A methionine sat in the middle of this binding site, in a loop just past the end of a helix, with nonpolar side chains on one side and a cluster of charges on the other. It belonged to an SGNH hydrolase-type esterase domain-containing protein from Aquisphaera giovannonii, the target of an antibody Fv. All structures and effects on binding described here were computed, and none was measured.

Target sequence: MLVAGDFADFVRVIRSRLPKTEIVFIGSSPAPVRWGQADKNRELNRLVREMALSMPRVTFVDAFDVPLGPDGQARPELFVEDRLHFSPEGYRLLADRVRPFLAD

Starting Fv: VH: EVKLDETGGGLVQPGRPMKLSCVASGFDFEFRLINWVRQSPEKGLEWVAQILPKLLSYETYYSDSVKGRFTISRDDSKSSVYLQMNNLRAEDMGIYYCTSGYKGFQYWGQGTLVTVSA VL: DVVMTQTPLSLPVSLGDQASISCRSSQSLLYSNGDSFLHWYLQKPGQSPKLLIYKASNRASGVPDRFSGSGSGTDFTLKISRVEAEDLGVYFCSQQLDYPYTFGGGTKLEIK

Antibody residues are marked HC for the heavy chain or LC for the light chain, and numbering is sequential along each chain. In the starting model, CDR-H1 and CDR-H2 covered the target's nonpolar patch, including Met55, while the light chain reached toward target Pro56 and Arg57. Each step was made on the best design so far, called the baseline, and compared with it.

The first step paired HC Phe31→Leu with LC Lys55→Asn, and the variant was predicted to bind more weakly. In CDR-H1, the phenylalanine had rested against target Phe7, Leu44, Leu47 and Val48, while the CDR-L2 lysine had hydrogen-bonded to the backbone of target Leu53. Shorter side chains may have fallen short of these partners, but the variant could not be placed reliably, and neither change was tested alone.

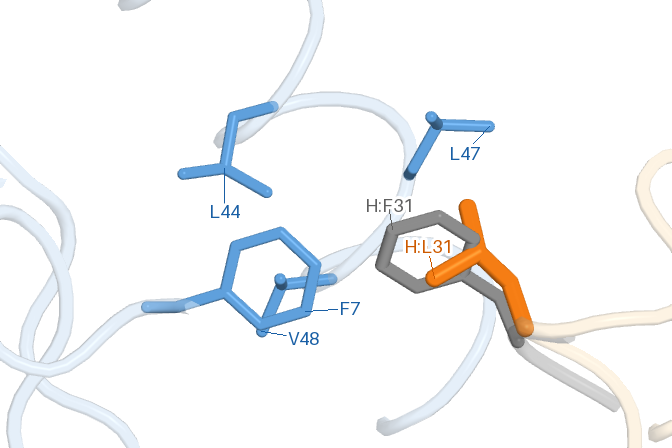
HC Phe31→Leu, with the old side chain in gray, the new one in orange, and target Phe7, Leu44, Leu47 and Val48 in blue. Throughout, dashed lines are the polar contacts of just the one model drawn; the discussion ignores those that don't recur across predictions.

LC Ser32→Asp with LC Asp98→Tyr was disfavored by the calculation. The CDR-L1 serine had no lasting partner, but the CDR-L3 aspartate had formed a salt bridge with target Arg57. Neutral tyrosine cannot replace that charge pairing, which was a plausible cost, although the new binding geometry was uncertain.

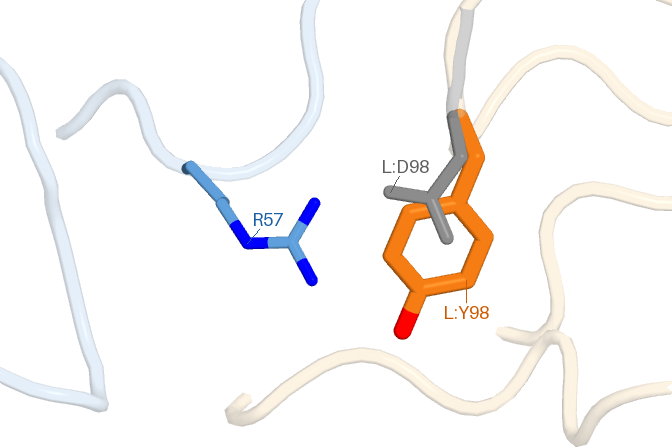
LC Asp98→Tyr beside target Arg57, overlaid on the baseline pose.

HC Leu52→Phe, made alone in CDR-H2, weakened predicted binding. The leucine had lain against target Met55, and no dependable arrangement emerged with phenylalanine. A larger, rigid ring may have been hard to accommodate there, since two side chains can be similarly nonpolar and still need very different spaces.

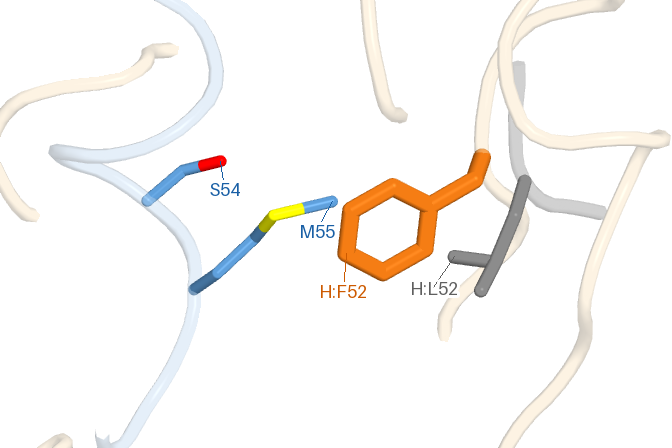
HC Leu52→Phe next to target Ser54 and Met55.

Combining HC Leu52→Phe with LC Ser32→Asn also gave weaker predicted binding than the baseline. The leucine beside target Met55 was again replaced, and the model again failed to settle. A neutral amide in place of the unengaged serine evidently did not make up for the ring.

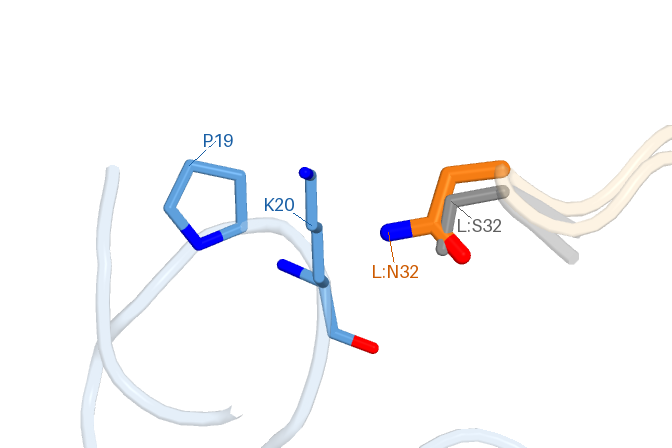
LC Ser32→Asn near target Pro19 and Lys20, overlaid on the baseline pose.

The next step joined HC Pro53→Phe to HC Tyr102→Gly, and the calculation disfavored it. The CDR-H2 proline had touched target Met51, and the CDR-H3 tyrosine had lain across target Glu50 and Ser54. Removing proline and introducing glycine both tend to loosen a backbone, so loop shape may have suffered along with packing. The modelled complex was too uncertain to show which.

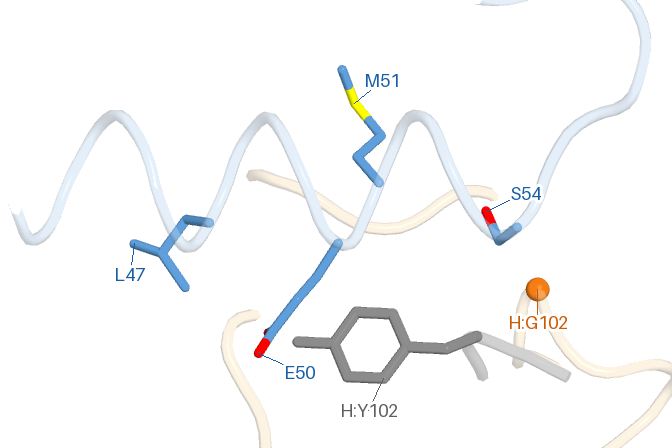
HC Tyr102→Gly with target Leu47, Glu50, Met51 and Ser54, overlaid on the baseline pose.

With HC Leu33→Ala alone, the Fv was predicted to bind more weakly. This CDR-H1 leucine had been another neighbor of target Met55. Alanine's methyl group probably could not span the same distance, though no trustworthy pose was available to check. The starting design remained the baseline.

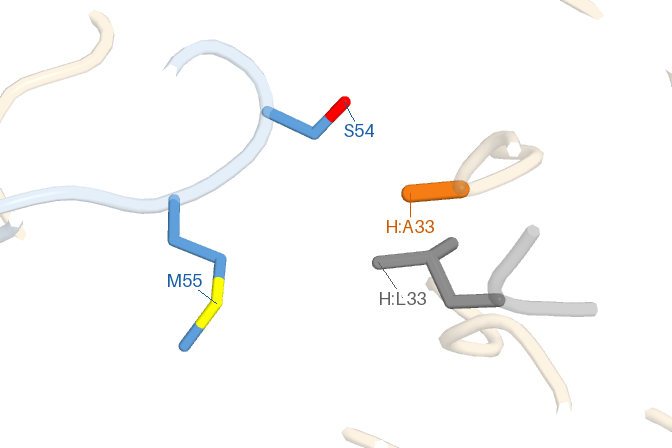
HC Leu33→Ala beside target Ser54 and Met55.

LC Ser32→Lys with LC Asp98→Glu was predicted to bind far more tightly. Where serine had lacked a partner, lysine formed a salt bridge with target Glu22. Glutamate, a methylene longer than aspartate, kept the bridge to target Arg57 and also paired with target Lys20. Elsewhere, LC Tyr31 gained contact with target Pro56, while HC Leu56 lost target Ile23 and HC Glu59 lost its bridge to target Arg15.

Long side chains of complementary charge seemed to suit this mixed cluster, although the credit could not be divided between them. Both changes were carried into the new baseline.

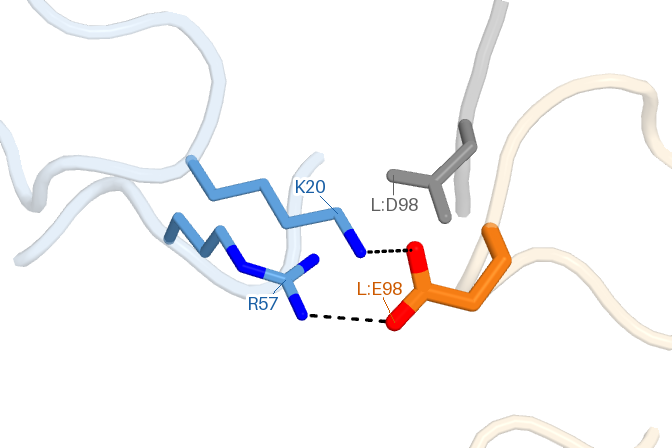
LC Asp98→Glu with target Lys20 and Arg57.

HC Phe31→Leu together with HC Leu56→Val was strongly disfavored by the calculation. In the baseline, the phenylalanine covered target Leu44 and Leu47, and the CDR-H2 leucine nestled among target Phe25, Met51 and Val58. The variant had no well-defined pose. Both replacements stayed nonpolar but were smaller, suggesting that this patch needed enough volume to fill it.

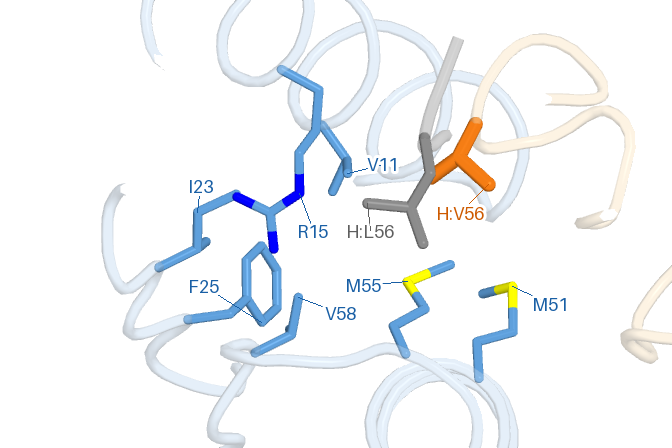
HC Leu56→Val amid target residues including Ile23, Phe25, Met51, Met55 and Val58.

A single change in CDR-H2, HC Leu55→Arg, made predicted binding much weaker. Leucine had sat against target Phe25 and Met51, and the arginine variant could not be positioned with confidence. The likely difficulty was stripping water from a charged group and setting it against nonpolar neighbors.

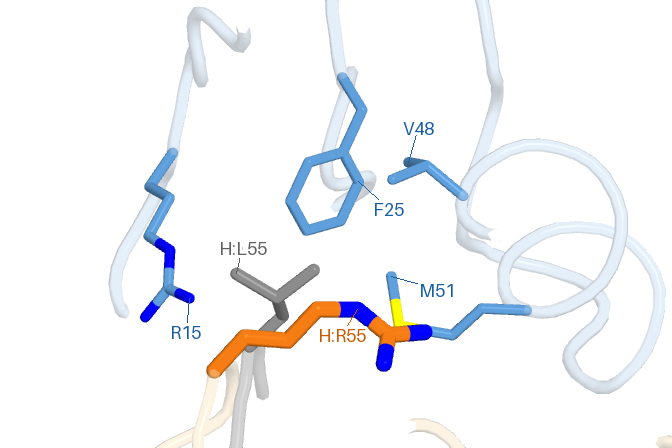
HC Leu55→Arg with target Arg15, Phe25, Val48 and Met51, overlaid on the baseline pose.

When HC Leu52→Phe was coupled with HC Tyr102→Leu, the design was predicted to bind far more weakly. The original leucine had met target Met55, and the tyrosine had covered target Glu50, Leu53 and Ser54. The new contacts could not be resolved. Because the phenylalanine had already been disfavored alone, this step said little about leucine in CDR-H3.

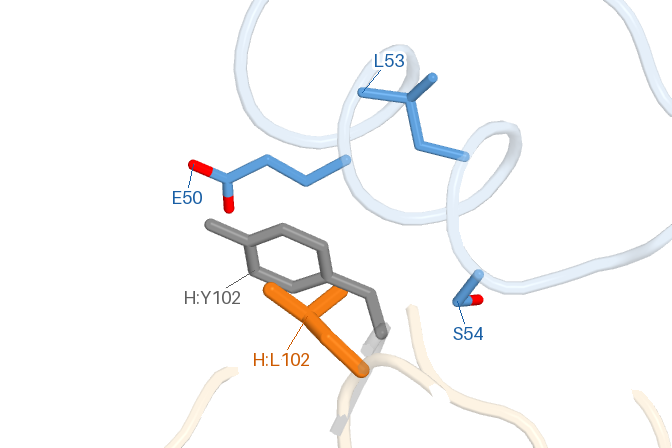
HC Tyr102→Leu beside target Glu50, Leu53 and Ser54.

HC Pro53→His and LC Tyr31→Arg came next, and the calculation disfavored the pair by a wide margin. The proline had adjoined target Met51, while the CDR-L1 tyrosine had leaned on target Pro56 and Arg57. Histidine may have fitted poorly by the methionine, or the new arginine may have been repelled by target Arg57. Without a reliable structure, both remained conjectures.

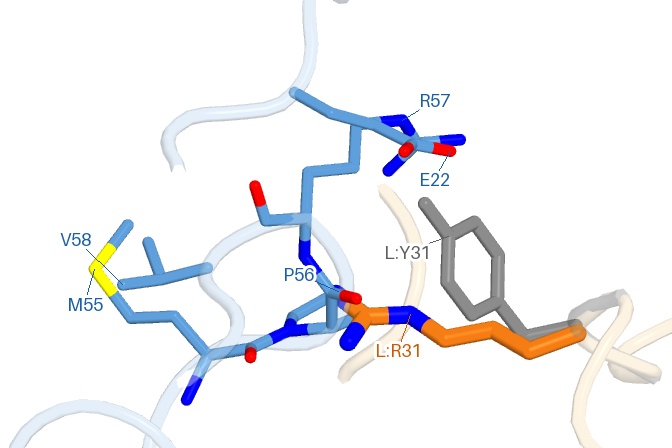
LC Tyr31→Arg with target Glu22, Met55, Pro56, Arg57 and Val58, overlaid on the baseline pose.

HC Glu30→Lys plus HC Leu52→Ile led to weaker predicted binding. The CDR-H1 position made no consistent contact with either charge, and isoleucine touched target Met55 as leucine had. The contacts did not explain this result.

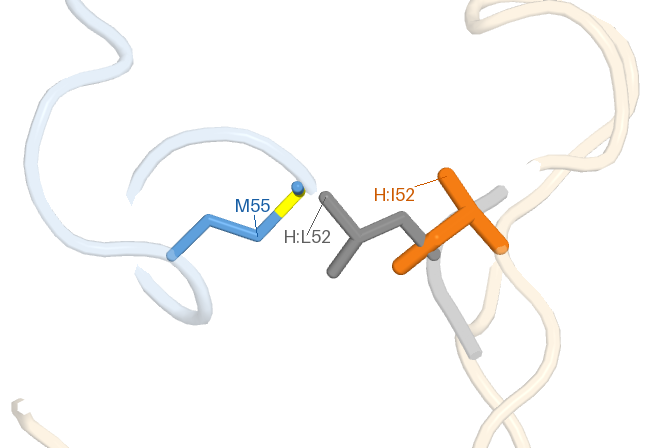
HC Leu52→Ile next to target Met55.

LC Phe37→Trp, made alone in CDR-L1, was favored by the calculation. In the baseline, phenylalanine had reached only target Pro56, whereas tryptophan extended across target Ser54, Met55 and Pro56. The broader indole ring probably helped by covering more of this target loop. The change was kept, joining LC Lys32 and LC Glu98 in the baseline.

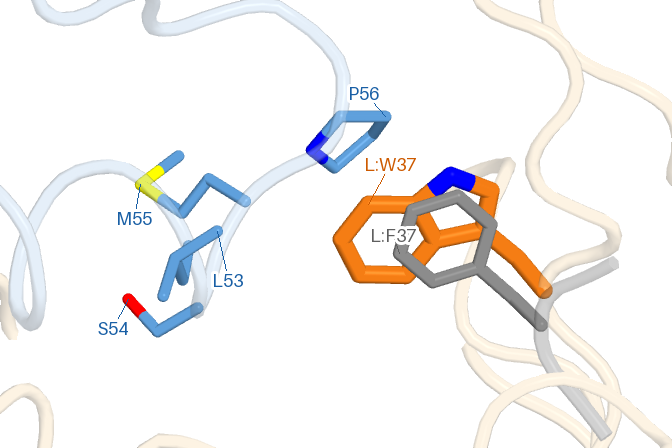
LC Phe37→Trp with target Leu53, Ser54, Met55 and Pro56.

HC Tyr102→Phe left predicted binding about the same. Removing the hydroxyl eliminated a hydrogen bond to target Glu50, but the ring still lay over target Glu50, Leu53 and Ser54. That bond apparently added little, as often happens when water can satisfy the same groups. The baseline retained tyrosine.

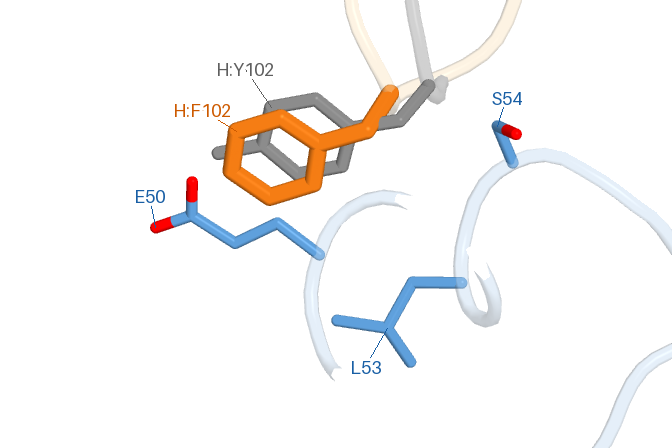
HC Tyr102→Phe alongside target Glu50, Leu53 and Ser54.

With HC Leu55→Phe and HC Tyr102→Asp, the Fv was predicted to bind much more weakly. Phenylalanine kept the leucine's contacts with target Phe25 and Met51 and added target Phe7 and Val48. Aspartate, however, gave up the tyrosine's hydrogen bond and its hold on target Leu53 and Ser54, and put a negative charge beside target Glu50. HC Leu33 also traded target Ser54 for Met51, HC Leu56 lost target Val58, and LC Tyr31 lost target Pro56.

Repulsion and lost packing offered a reasonable explanation, but the bulkier CDR-H2 ring could also have displaced its neighbors. Extra contacts at one position were no guarantee of a better interface.

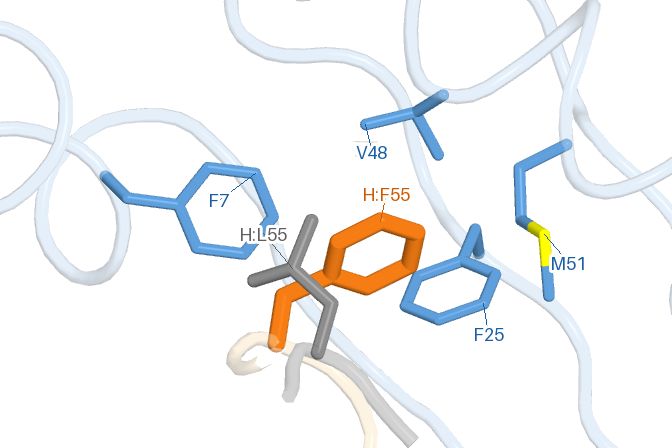
HC Leu55→Phe among target Phe7, Phe25, Val48 and Met51.

The pairing of LC Tyr31→Met with LC Lys55→Val was heavily disfavored by the calculation. Tyrosine had rested on target Pro56 and Arg57, while lysine had only grazed target Leu53. That made the lost ring the more obvious suspect, but the changes were not separated and the variant's placement was unclear.

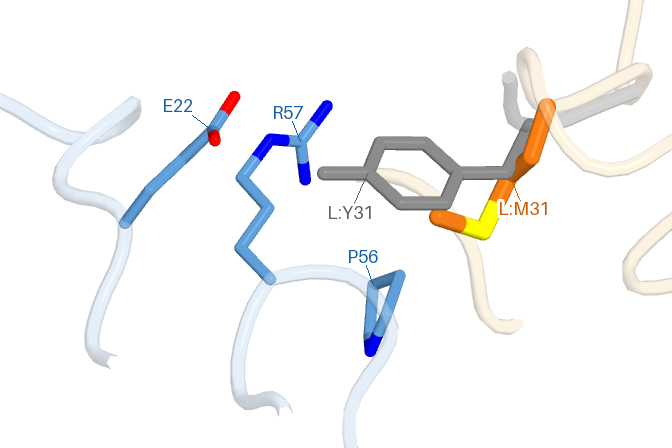
LC Tyr31→Met near target Glu22, Pro56 and Arg57, overlaid on the baseline pose.

LC Trp37→Tyr was predicted to bind more weakly than the baseline. Tyrosine held on to target Pro56 but no longer reached target Ser54 or Met55. Meanwhile, HC Leu56 exchanged target Val58 for Met55, and HC Arg32 ceased to sit near the like charge of target Arg46. Tyrosine's footprint matched that of the earlier phenylalanine, supporting the inference that ring size mattered here. Tryptophan stayed.

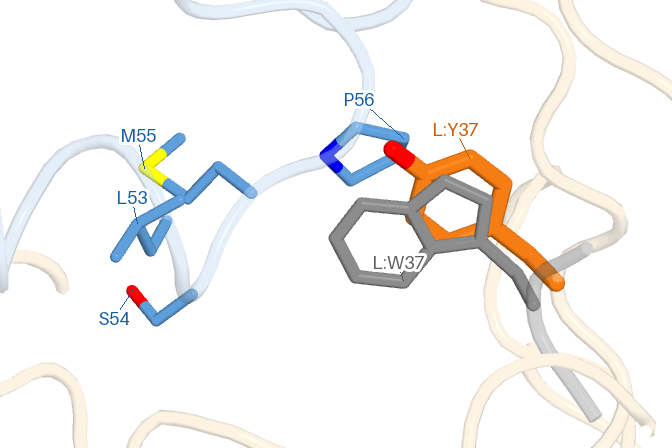
LC Trp37→Tyr with target Leu53, Ser54, Met55 and Pro56.

The best design overall carried LC Ser32→Lys, LC Phe37→Trp and LC Asp98→Glu, with the heavy chain unchanged. It was predicted to bind far more tightly than the starting Fv, and its interface was modelled with moderate confidence.

Final Fv: VH: EVKLDETGGGLVQPGRPMKLSCVASGFDFEFRLINWVRQSPEKGLEWVAQILPKLLSYETYYSDSVKGRFTISRDDSKSSVYLQMNNLRAEDMGIYYCTSGYKGFQYWGQGTLVTVSA VL: DVVMTQTPLSLPVSLGDQASISCRSSQSLLYKNGDSWLHWYLQKPGQSPKLLIYKASNRASGVPDRFSGSGSGTDFTLKISRVEAEDLGVYFCSQQLEYPYTFGGGTKLEIK

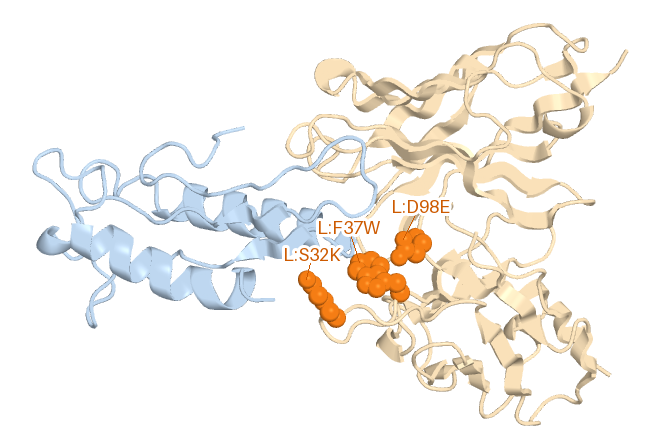
The whole final complex, with the target in pale blue, the Fv in pale orange and the side chains that differ from the start as orange spheres.

Against this target, the predictions favored a closely fitted nonpolar center. Leucines at HC 33 and HC 52 flanked target Met55, while HC Pro53, HC Leu55 and HC Leu56 gathered around target Met51, and HC Phe31 covered target Leu44 and Leu47. Aromatic rings suited the helix end and the loop beyond it: tyrosine or phenylalanine at HC 102, tryptophan at LC 37 and tyrosine at LC 31. At the charged edge, the calculation preferred long, complementary side chains, with LC Lys32 facing target Glu22 and LC Glu98 facing target Lys20 and Arg57.

The clearest things to avoid, each disfavored as a single change, were alanine at HC 33, phenylalanine at HC 52, arginine at HC 55 and a smaller ring at LC 37. With less certainty, because the changes came in pairs, the predictions also argued against shrinking HC 31 or HC 56, replacing HC Pro53, removing the ring at LC 31 or the charge at LC 98, and placing an acid at HC 102 beside target Glu50.